User: The target is a bacterial polyketide cyclase: MPDLTITRVFDAPRELVFAAWIDPDQLASWLGPHGYTGSAVTLATRPGGAWRACIRSPDGDEHWMHGVYREITAPARLVFTFVWDTEGDLRTETLVTIDFADFDGKTEMTFVQTGFPTPADRDGHHDGWTSSFADLTGFIHHRREEDR

The starting design is a 71-residue minibinder: PKTFFERLKIAYERLEEKGKPQDQFLGRRKLKSIIRVIERKGIYSPDIPPEDREKIREYLRKAERLLRKLE

Predicted structure:
């Protein structure tokens, strides 16, 4: 089964990058490909806790997703399941594992998602996350400026 | 509420307009979902107006071509 790995360095300590994933308002600010708006984020941030979110395209399409946290080790590691809310019995559960390593005062985030049924599905998610993480970079930069 | 044909047409047309790969991925997922729902129901389902059957057939063919093109 094909896997997805993205490694990205953020100019911020791990605590800021980790918080962007587990704070509902922060996650809603950057989640989704560029131009999308995050909303309706609910996070029960504990092992076994449920999470749910929506991203909305500029033309009004809503894409709902949900999952369950498996591990939350702040600020180093986050593990959760990921499922799109899809009609027609096309649901595929995947597993997301995120490691946050200190890297010369910055954060090296390693994002792994496993369980894709096809390489095309993996590649589509890769494109989406790559675009979303560019917005995460901008969000982190603004957070750094506000903390000064 | 939208009919199954209206949902199929909207999903197809929105995907046809998208140029960026990340937008196409989500659009493809949405289009595939409604195609699967229609296929499982069958176009002769009581939930599908008879006047929509030929339009659904037309758009299913268009949608399949678009999905192959964007792979």
């Amino acid at each position: 089964m094909p896997d997805l790995t993205i490694t990205r360095v953020f100019d911020a300590p791990r605590e800021l990058v980790f918080a962007a994933w587990i704070d509902p308002d922060q996650l809603a600010s950057w989640l989704g490909p560029h131009g999308y708006t995050g909303s309706a984020v609910t996070l029960a941030t504990r092992p076994g806790g449920a999470w749910r979110a929506c991203i909305r395209s500029p033309d009004g399409d809503e894409h709902w997703m949900h999952g369950v946290y498996r591990e939350i080790t702040a600020p180093a590691r986050l593990v959760f399941t990921f499922v799109w809310d899809t009609e027609g019995d096309l649901r595929t559960e995947t597993l997301v594992t995120i490691d946050f390593a200190d890297f010369d005062g910055k954060t090296e985030m390693t994002f792994v998602q496993t369980g894709f049924p096809t390489p095309a599905d993996r590649d589509g998610h890769h494109d989406g996350w790559t675009s979303s993480f560019a917005d995460l970079t901008g969000f982190i930069h603004h957070r750094r400026e506000e903390d000064r | 509420p939208k009919t199954f044909f209206e949902r199929l047409k909207i999903a197809y047309e929105r995907l046809e307009e998208k140029g960026k790969p990340q937008d196409q991925f989500l659009g493809r997922r949405k289009l595939k979902s409604i195609i699967r729902v229609i296929e499982r129901k069958g176009i002769y389902s009581p939930d599908i107006p008879p006047e929509d059957r030929e339009k659904i057939r037309e758009y299913l063919r268009k949608a399949e071509r678009l999905l192959r093109k964007l792979e």

Where do they meet?

Reply: The binder's second helix lies across target P33, Y36, H63 and W84, also reaching a target helix at G124 and H125 and the loop from T86 to L90. Basic binder residues pair with target D59, D61, E87 and D89. Every structure and outcome here is computed, with nothing measured in an assay. Each mutant is built from, and compared with, the best design so far, the incumbent.

User: Binder L26 nestles against target P33, Y36, H63 and W84, while K30 touches H63 and hydrogen-bonds to the E62 backbone. Would L26V with K30R strengthen the grip?

Reply: No, the predicted grip is far weaker, with no reliable binding position. Shorter, branched valine may underfill that aromatic patch, though the two substitutions cannot be separated.

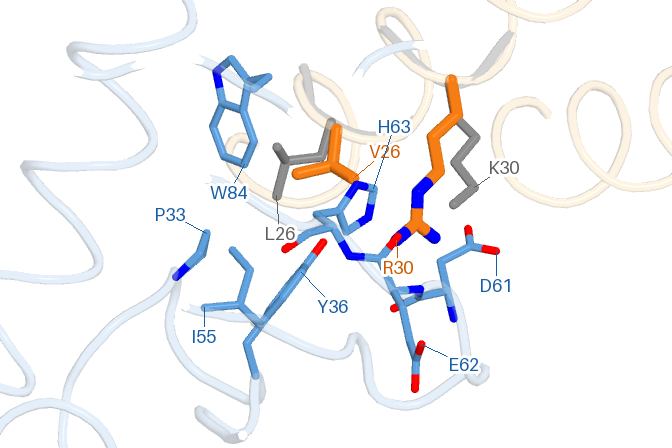
L26V and K30R overlaid on the incumbent's pose near target Y36, E62, H63 and W84, with old side chains gray, new ones orange and target residues blue. The close-ups each come from a single predicted structure, whose polar contacts are dashed; the description keeps to bonds found in a majority of the models.

User: Binder R7 forms a salt bridge with target E87, and D23 hydrogen-bonds to target Y36. What's the verdict on R7Y with D23Y?

Reply: Unfavourable, with much weaker predicted binding and no dependable placement. Tyrosine cannot replace arginine's charge, and may be too bulky at 23.

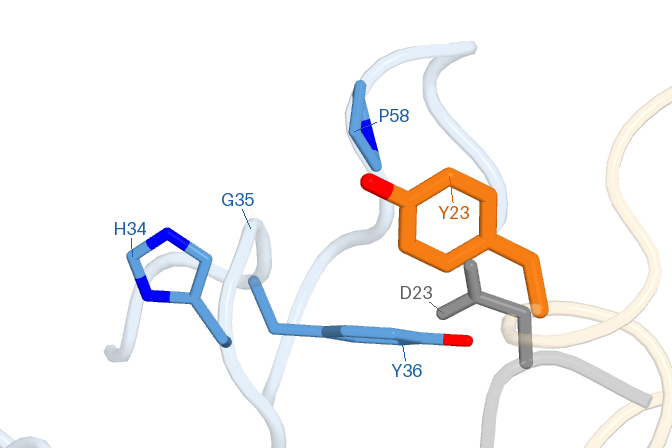
D23Y beside target H34, G35, Y36 and P58.

User: Could D23W with L26T, changing that Y36 partner and the leucine on the aromatic patch, give a tighter hold?

Reply: No, a far looser hold is expected, and the complex is uncertain. Tryptophan lacks aspartate's hydrogen-bond acceptors, and threonine offers less nonpolar surface than leucine; either could be responsible.

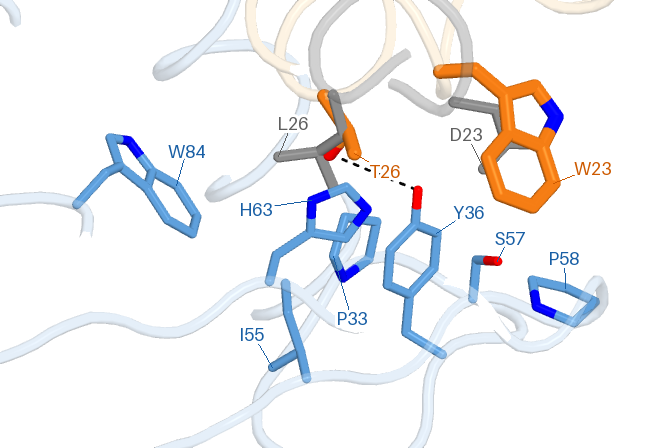
D23W and L26T near target P33, Y36, H63 and W84.

User: Binder K18, in a loop, pairs with target D59. Is K18F a help, a hindrance, or neither?

Reply: A hindrance, by prediction. No clear binding geometry emerges, but putting an uncharged ring in place of aspartate's positive partner is a plausible cause.

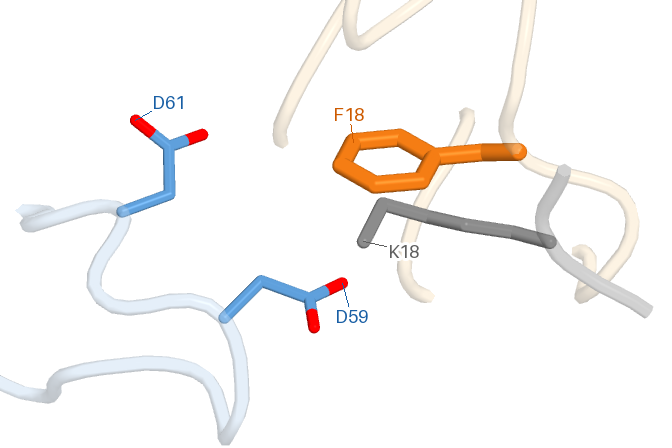
K18F beside target D59 and D61.

User: Binder P21 only grazes target D127, whereas L26 sits among the aromatics. What happens to binding with P21A and L26A?

Reply: Predicted binding deteriorates sharply, with no settled position. Alanine probably leaves a gap where leucine sat, although losing the proline may also matter.

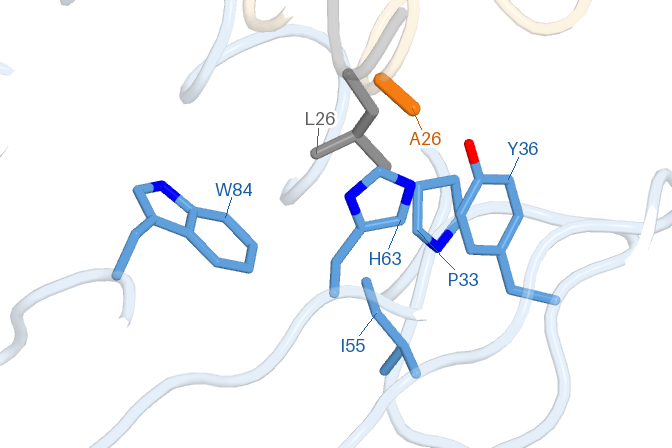
L26A among target P33, Y36, I55, H63 and W84.

User: Binder R29 shares target W84 with L26 and hydrogen-bonds to target T86. Does L26K with R29L weaken the interaction?

Reply: Yes, the modelled interaction weakens greatly, leaving no trustworthy contacts. Burying lysine's charge among aromatic rings could be costly, but this pair does not reveal what either substitution does alone.

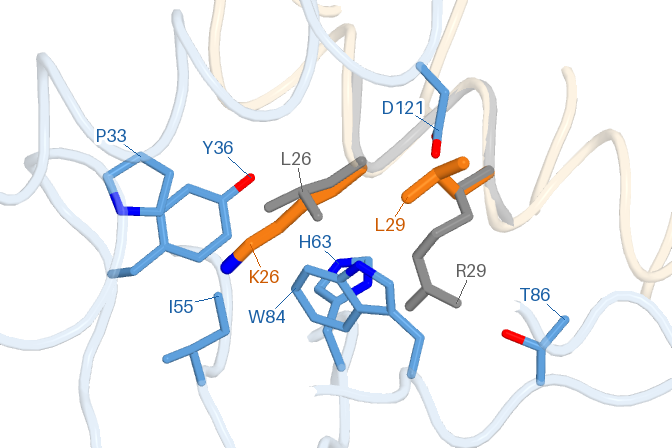
L26K and R29L overlaid on the incumbent's pose near target Y36, H63, W84 and T86.

User: Binder R14 bridges to target D61 and hydrogen-bonds to the D59 backbone, while S33 bonds to the target's E87 backbone. Would R14Y with S33Y strengthen the grip?

Reply: No, the computed grip is much weaker, and the placement unclear. Lost charge pairing at 14 or crowding at 33 might explain it.

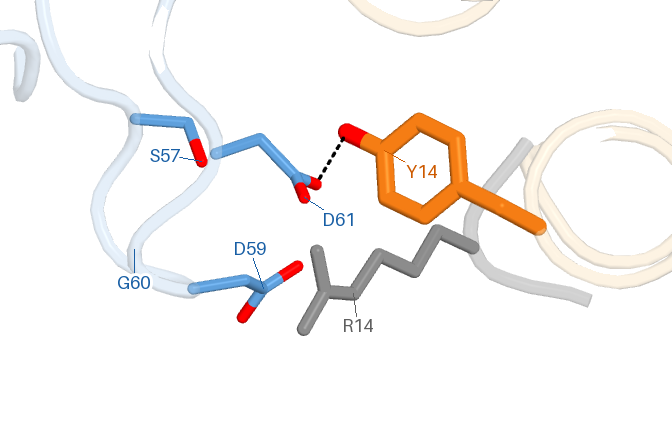
R14Y beside target S57, D59, G60 and D61.

User: Binder F25 rests on target G124 and H125, and R36 on target L90. What's the verdict on F25M with R36I?

Reply: Favourable: predicted binding improves greatly, and this becomes the incumbent. M25 keeps the same partners, while I36 touches G88 and L90. Elsewhere, binder R14 gains a salt bridge to target D59, and binder Q22 gains contact with G128 and a backbone hydrogen bond to D127. Isoleucine plausibly suits nonpolar L90 better than arginine does, but neither substitution can take sole credit.

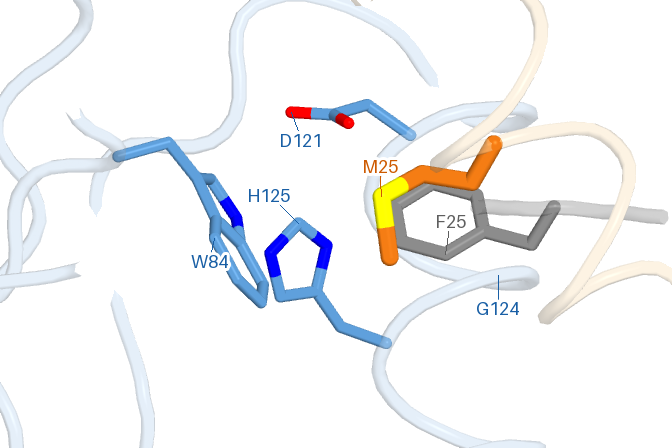
F25M near target W84, D121, G124 and H125.

User: Could K18R, keeping the charge that pairs with target D59, give a tighter hold?

Reply: No, the predicted hold is looser. R18 bridges to both D59 and D61, while binder R29 loses a hydrogen bond to the target's L90 backbone. These contacts do not clearly explain the decline.

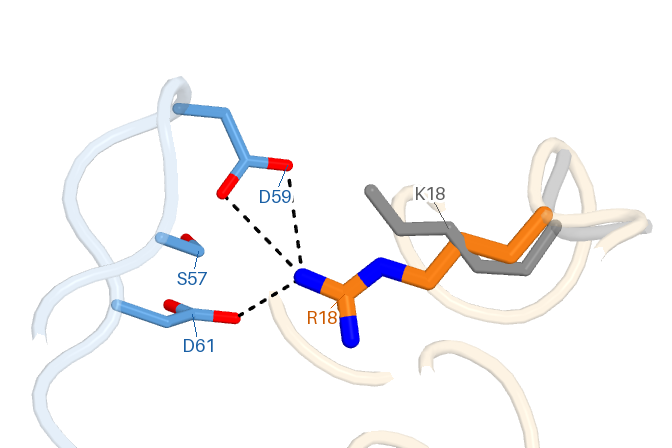
K18R beside target S57, D59 and D61.

User: Binder R14 now bridges to both target D59 and D61. Is R14Y alone a help, a hindrance, or neither?

Reply: A large predicted hindrance. Y14 leans on D61 without the salt bridges or backbone hydrogen bond, and binder K30 loses contact with D61. This acidic patch apparently needs a positive partner.

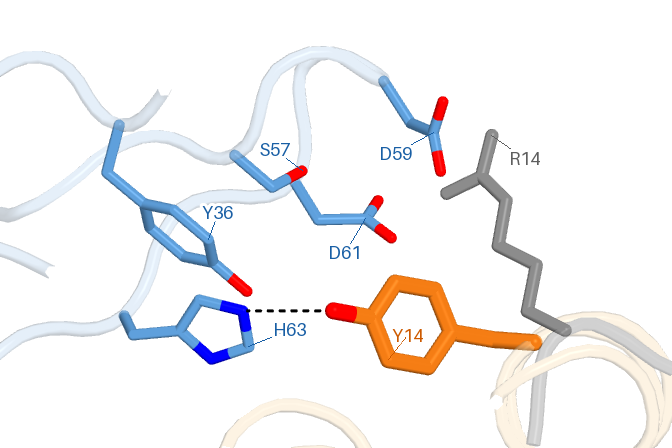
R14Y near target Y36, D59, D61 and H63.

User: Binder Q22 touches target P33, D127 and G128. What happens to binding with Q22F?

Reply: Binding is expected to improve, making this the incumbent. F22 keeps those contacts and the backbone bond to D127, and reaches target Y36, I55 and W84; binder M25 also meets W84. The ring probably fills a hydrophobic pocket that glutamine leaves partly empty.

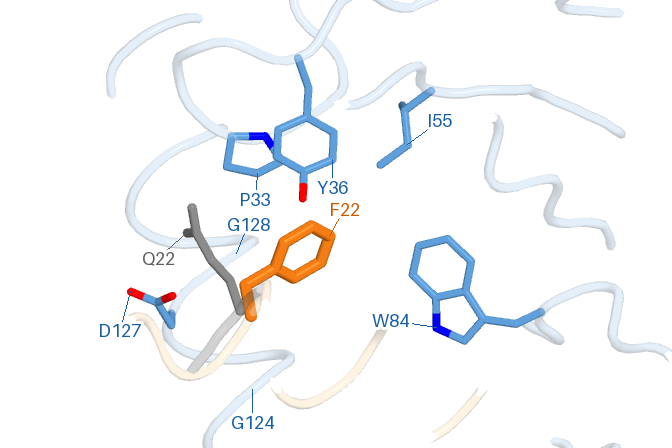
Q22F among target P33, Y36, I55, W84 and D127.

User: Binder M25 touches target W84, G124 and H125. Binder R29 lies against W84 and hydrogen-bonds to T86 and the L90 backbone. Does M25F with R29L weaken the interaction?

Reply: No, the modelled interaction tightens, and both carry forward. F25 contacts W84, D121 and H125, while L29 contacts W84 and T86 without hydrogen bonds. Binder F22 adds target G124, and K30 leaves target D61 and H63. Together, the substitutions may give W84 enough nonpolar cover to outweigh the lost bonds.

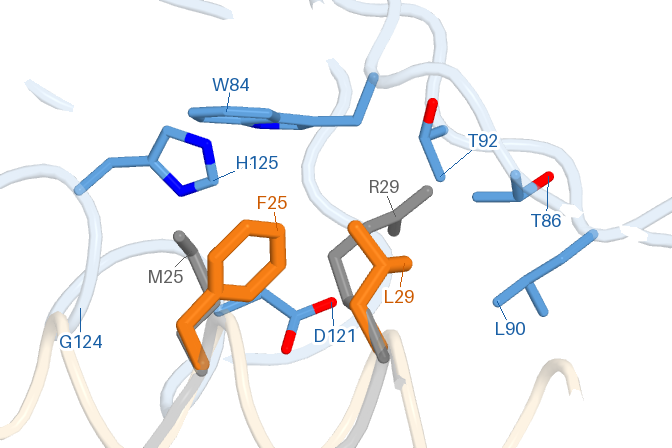
M25F and R29L near target W84, T86, D121 and H125.

User: Binder P21 now rests on target D127. Would P21R strengthen the grip?

Reply: No, predicted binding stays roughly where it was, so proline remains. R21 bridges to target D123 and D127, but binder F22 loses its D127 contacts and R28 its hydrogen bond to target A120. Gains and losses may cancel.

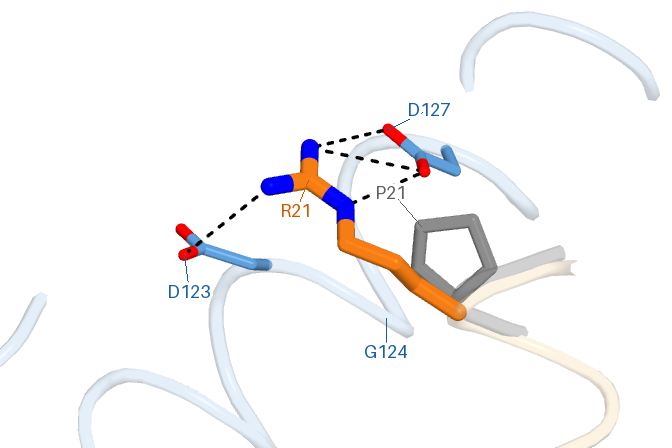
P21R beside target D123, G124 and D127.

User: Binder R28 bonds to the target's A120 backbone and pairs with D121, while binder E71 just brushes A120. What's the verdict on R28K with E71Q?

Reply: Neutral. Computed binding is about unchanged, and the incumbent stays. K28 scarcely reaches either partner, and Q71 makes no lasting contact. Binder R14 and K30 gain contacts around target D59 to E62, while S33 leaves target E87. Either R28's bonds matter little or those gains compensate.

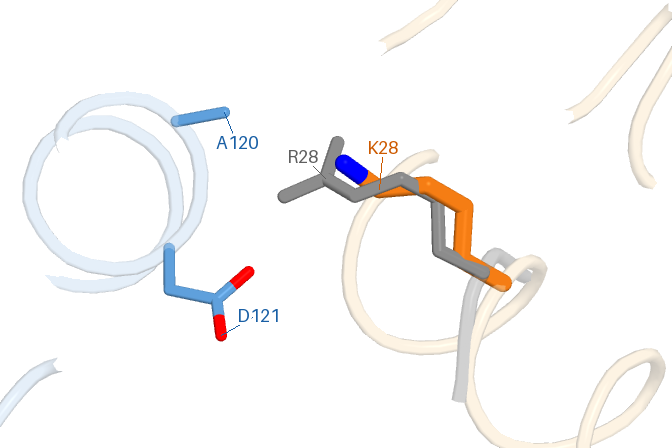
R28K beside target A120 and D121.

User: Binder F22 fills the pocket by target Y36, I55 and W84, and F25 spans W84, D121 and H125. Could F22L with F25L give a tighter hold?

Reply: No, a looser hold is predicted. Neither leucine reaches W84, and L22 also misses Y36 and I55. The binder shifts, gaining a salt bridge from R28 to target E87 but losing those of R7 and K18. Leucine seems too small at one or both positions.

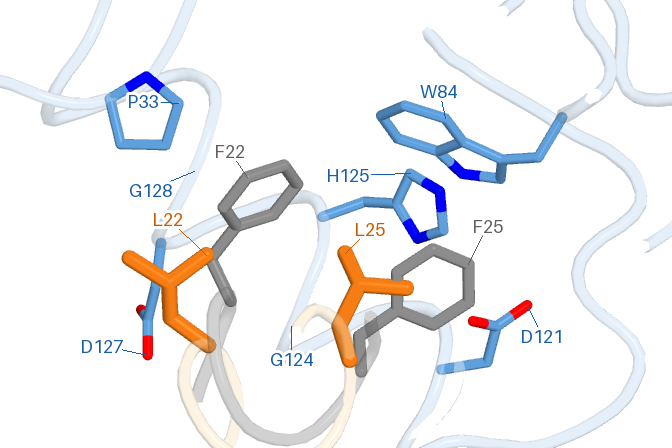
F22L and F25L near target P33, W84, H125 and D127.

User: Binder R7 and R40 pair with target E87 and D89, respectively. Is R7H with R40N a help, a hindrance, or neither?

Reply: A hindrance, as modelled. Neither new residue keeps a stable contact; binder K18 also loses its bridge to target D59, and R28 its hold on A120. The acidic loop probably favors long, positive side chains.

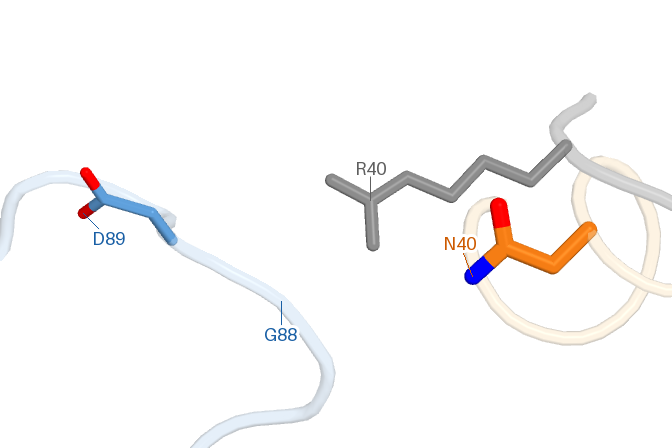
R40N beside target G88 and D89.

User: Binder I36 touches target L90 in the incumbent. What happens to binding with I36M?

Reply: Predicted binding stays level, so isoleucine remains. M36 contacts G88, D89 and L90, but the extra reach brings no evident benefit, suggesting that either nonpolar side chain covers L90 adequately.

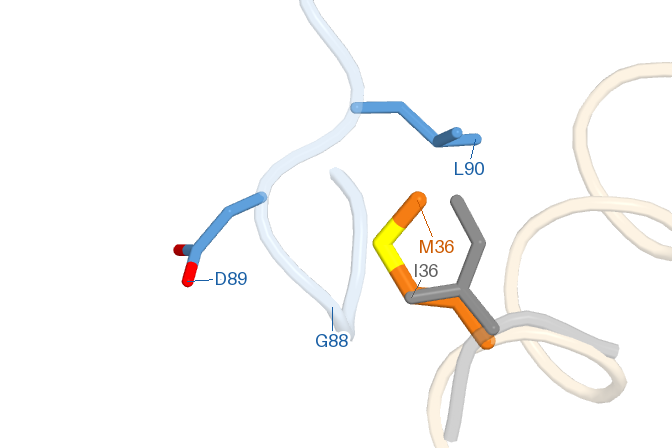
I36M beside target G88, D89 and L90.

User: Binder F22 and L26 both touch target Y36 and W84, with L26 also on H63. Does F22L with L26V weaken the interaction?

Reply: Yes, the predicted interaction weakens severely, with no credible bound arrangement. Shrinking both side chains probably hollows out the centre of the interface.

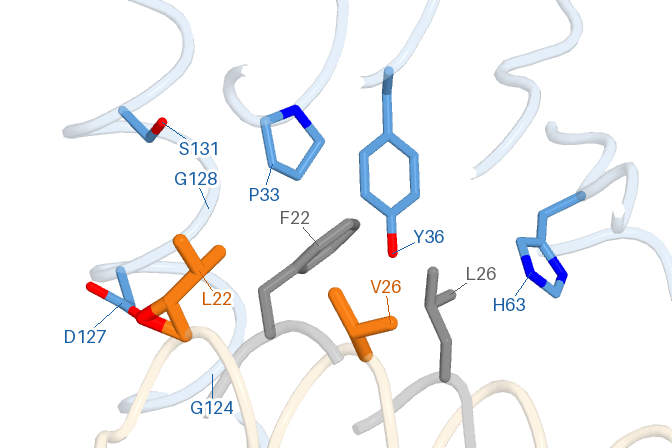
F22L and L26V near target P33, Y36, H63 and D127.

User: Which design comes out best?

Reply: The incumbent carrying Q22F, R29L and R36I, with position 25 back at phenylalanine: PKTFFERLKIAYERLEEKGKPFDQFLGRLKLKSIIIVIERKGIYSPDIPPEDREKIREYLRKAERLLRKLE

Its predicted binding is far better than the starting design's, and its interface is modelled with confidence.

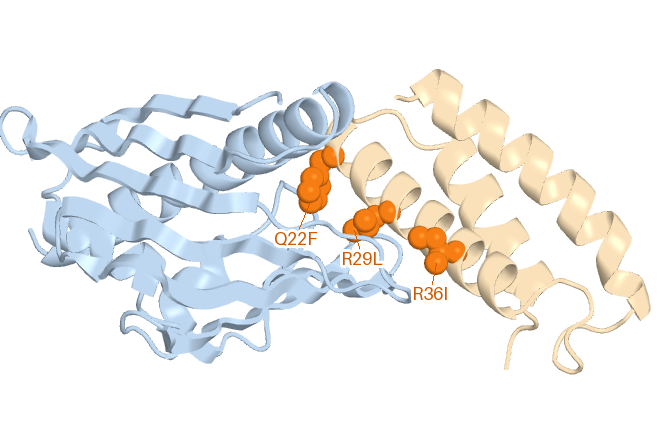
The whole final complex, with the target pale blue, the binder pale orange and side chains that differ from the start as orange spheres.

User: What does this target want from a binder?

Reply: The predictions favor a hydrophobic face on the binder's second helix, gathered around target W84: aromatic rings at 22 and 25, and leucines at 26 and 29. Farther along, isoleucine or methionine at 36 suits target L90. Among these, only F22's benefit is isolated by a single substitution.

Around that core, they favor positive binder residues facing target acids: R14 and K18 by D59 and D61, and R7 and R40, tested together, by E87 and D89. Charge alone is not enough, since arginine at 18 does worse than lysine.

They disfavor aromatic replacements at 14 or 18, and shrinking both core rings. Every mutant that makes L26 smaller or polar, or D23 aromatic, fares far worse, though each carries a second substitution. Added salt bridges at 21 bring no predicted gain, so a new contact is best weighed against what is lost elsewhere.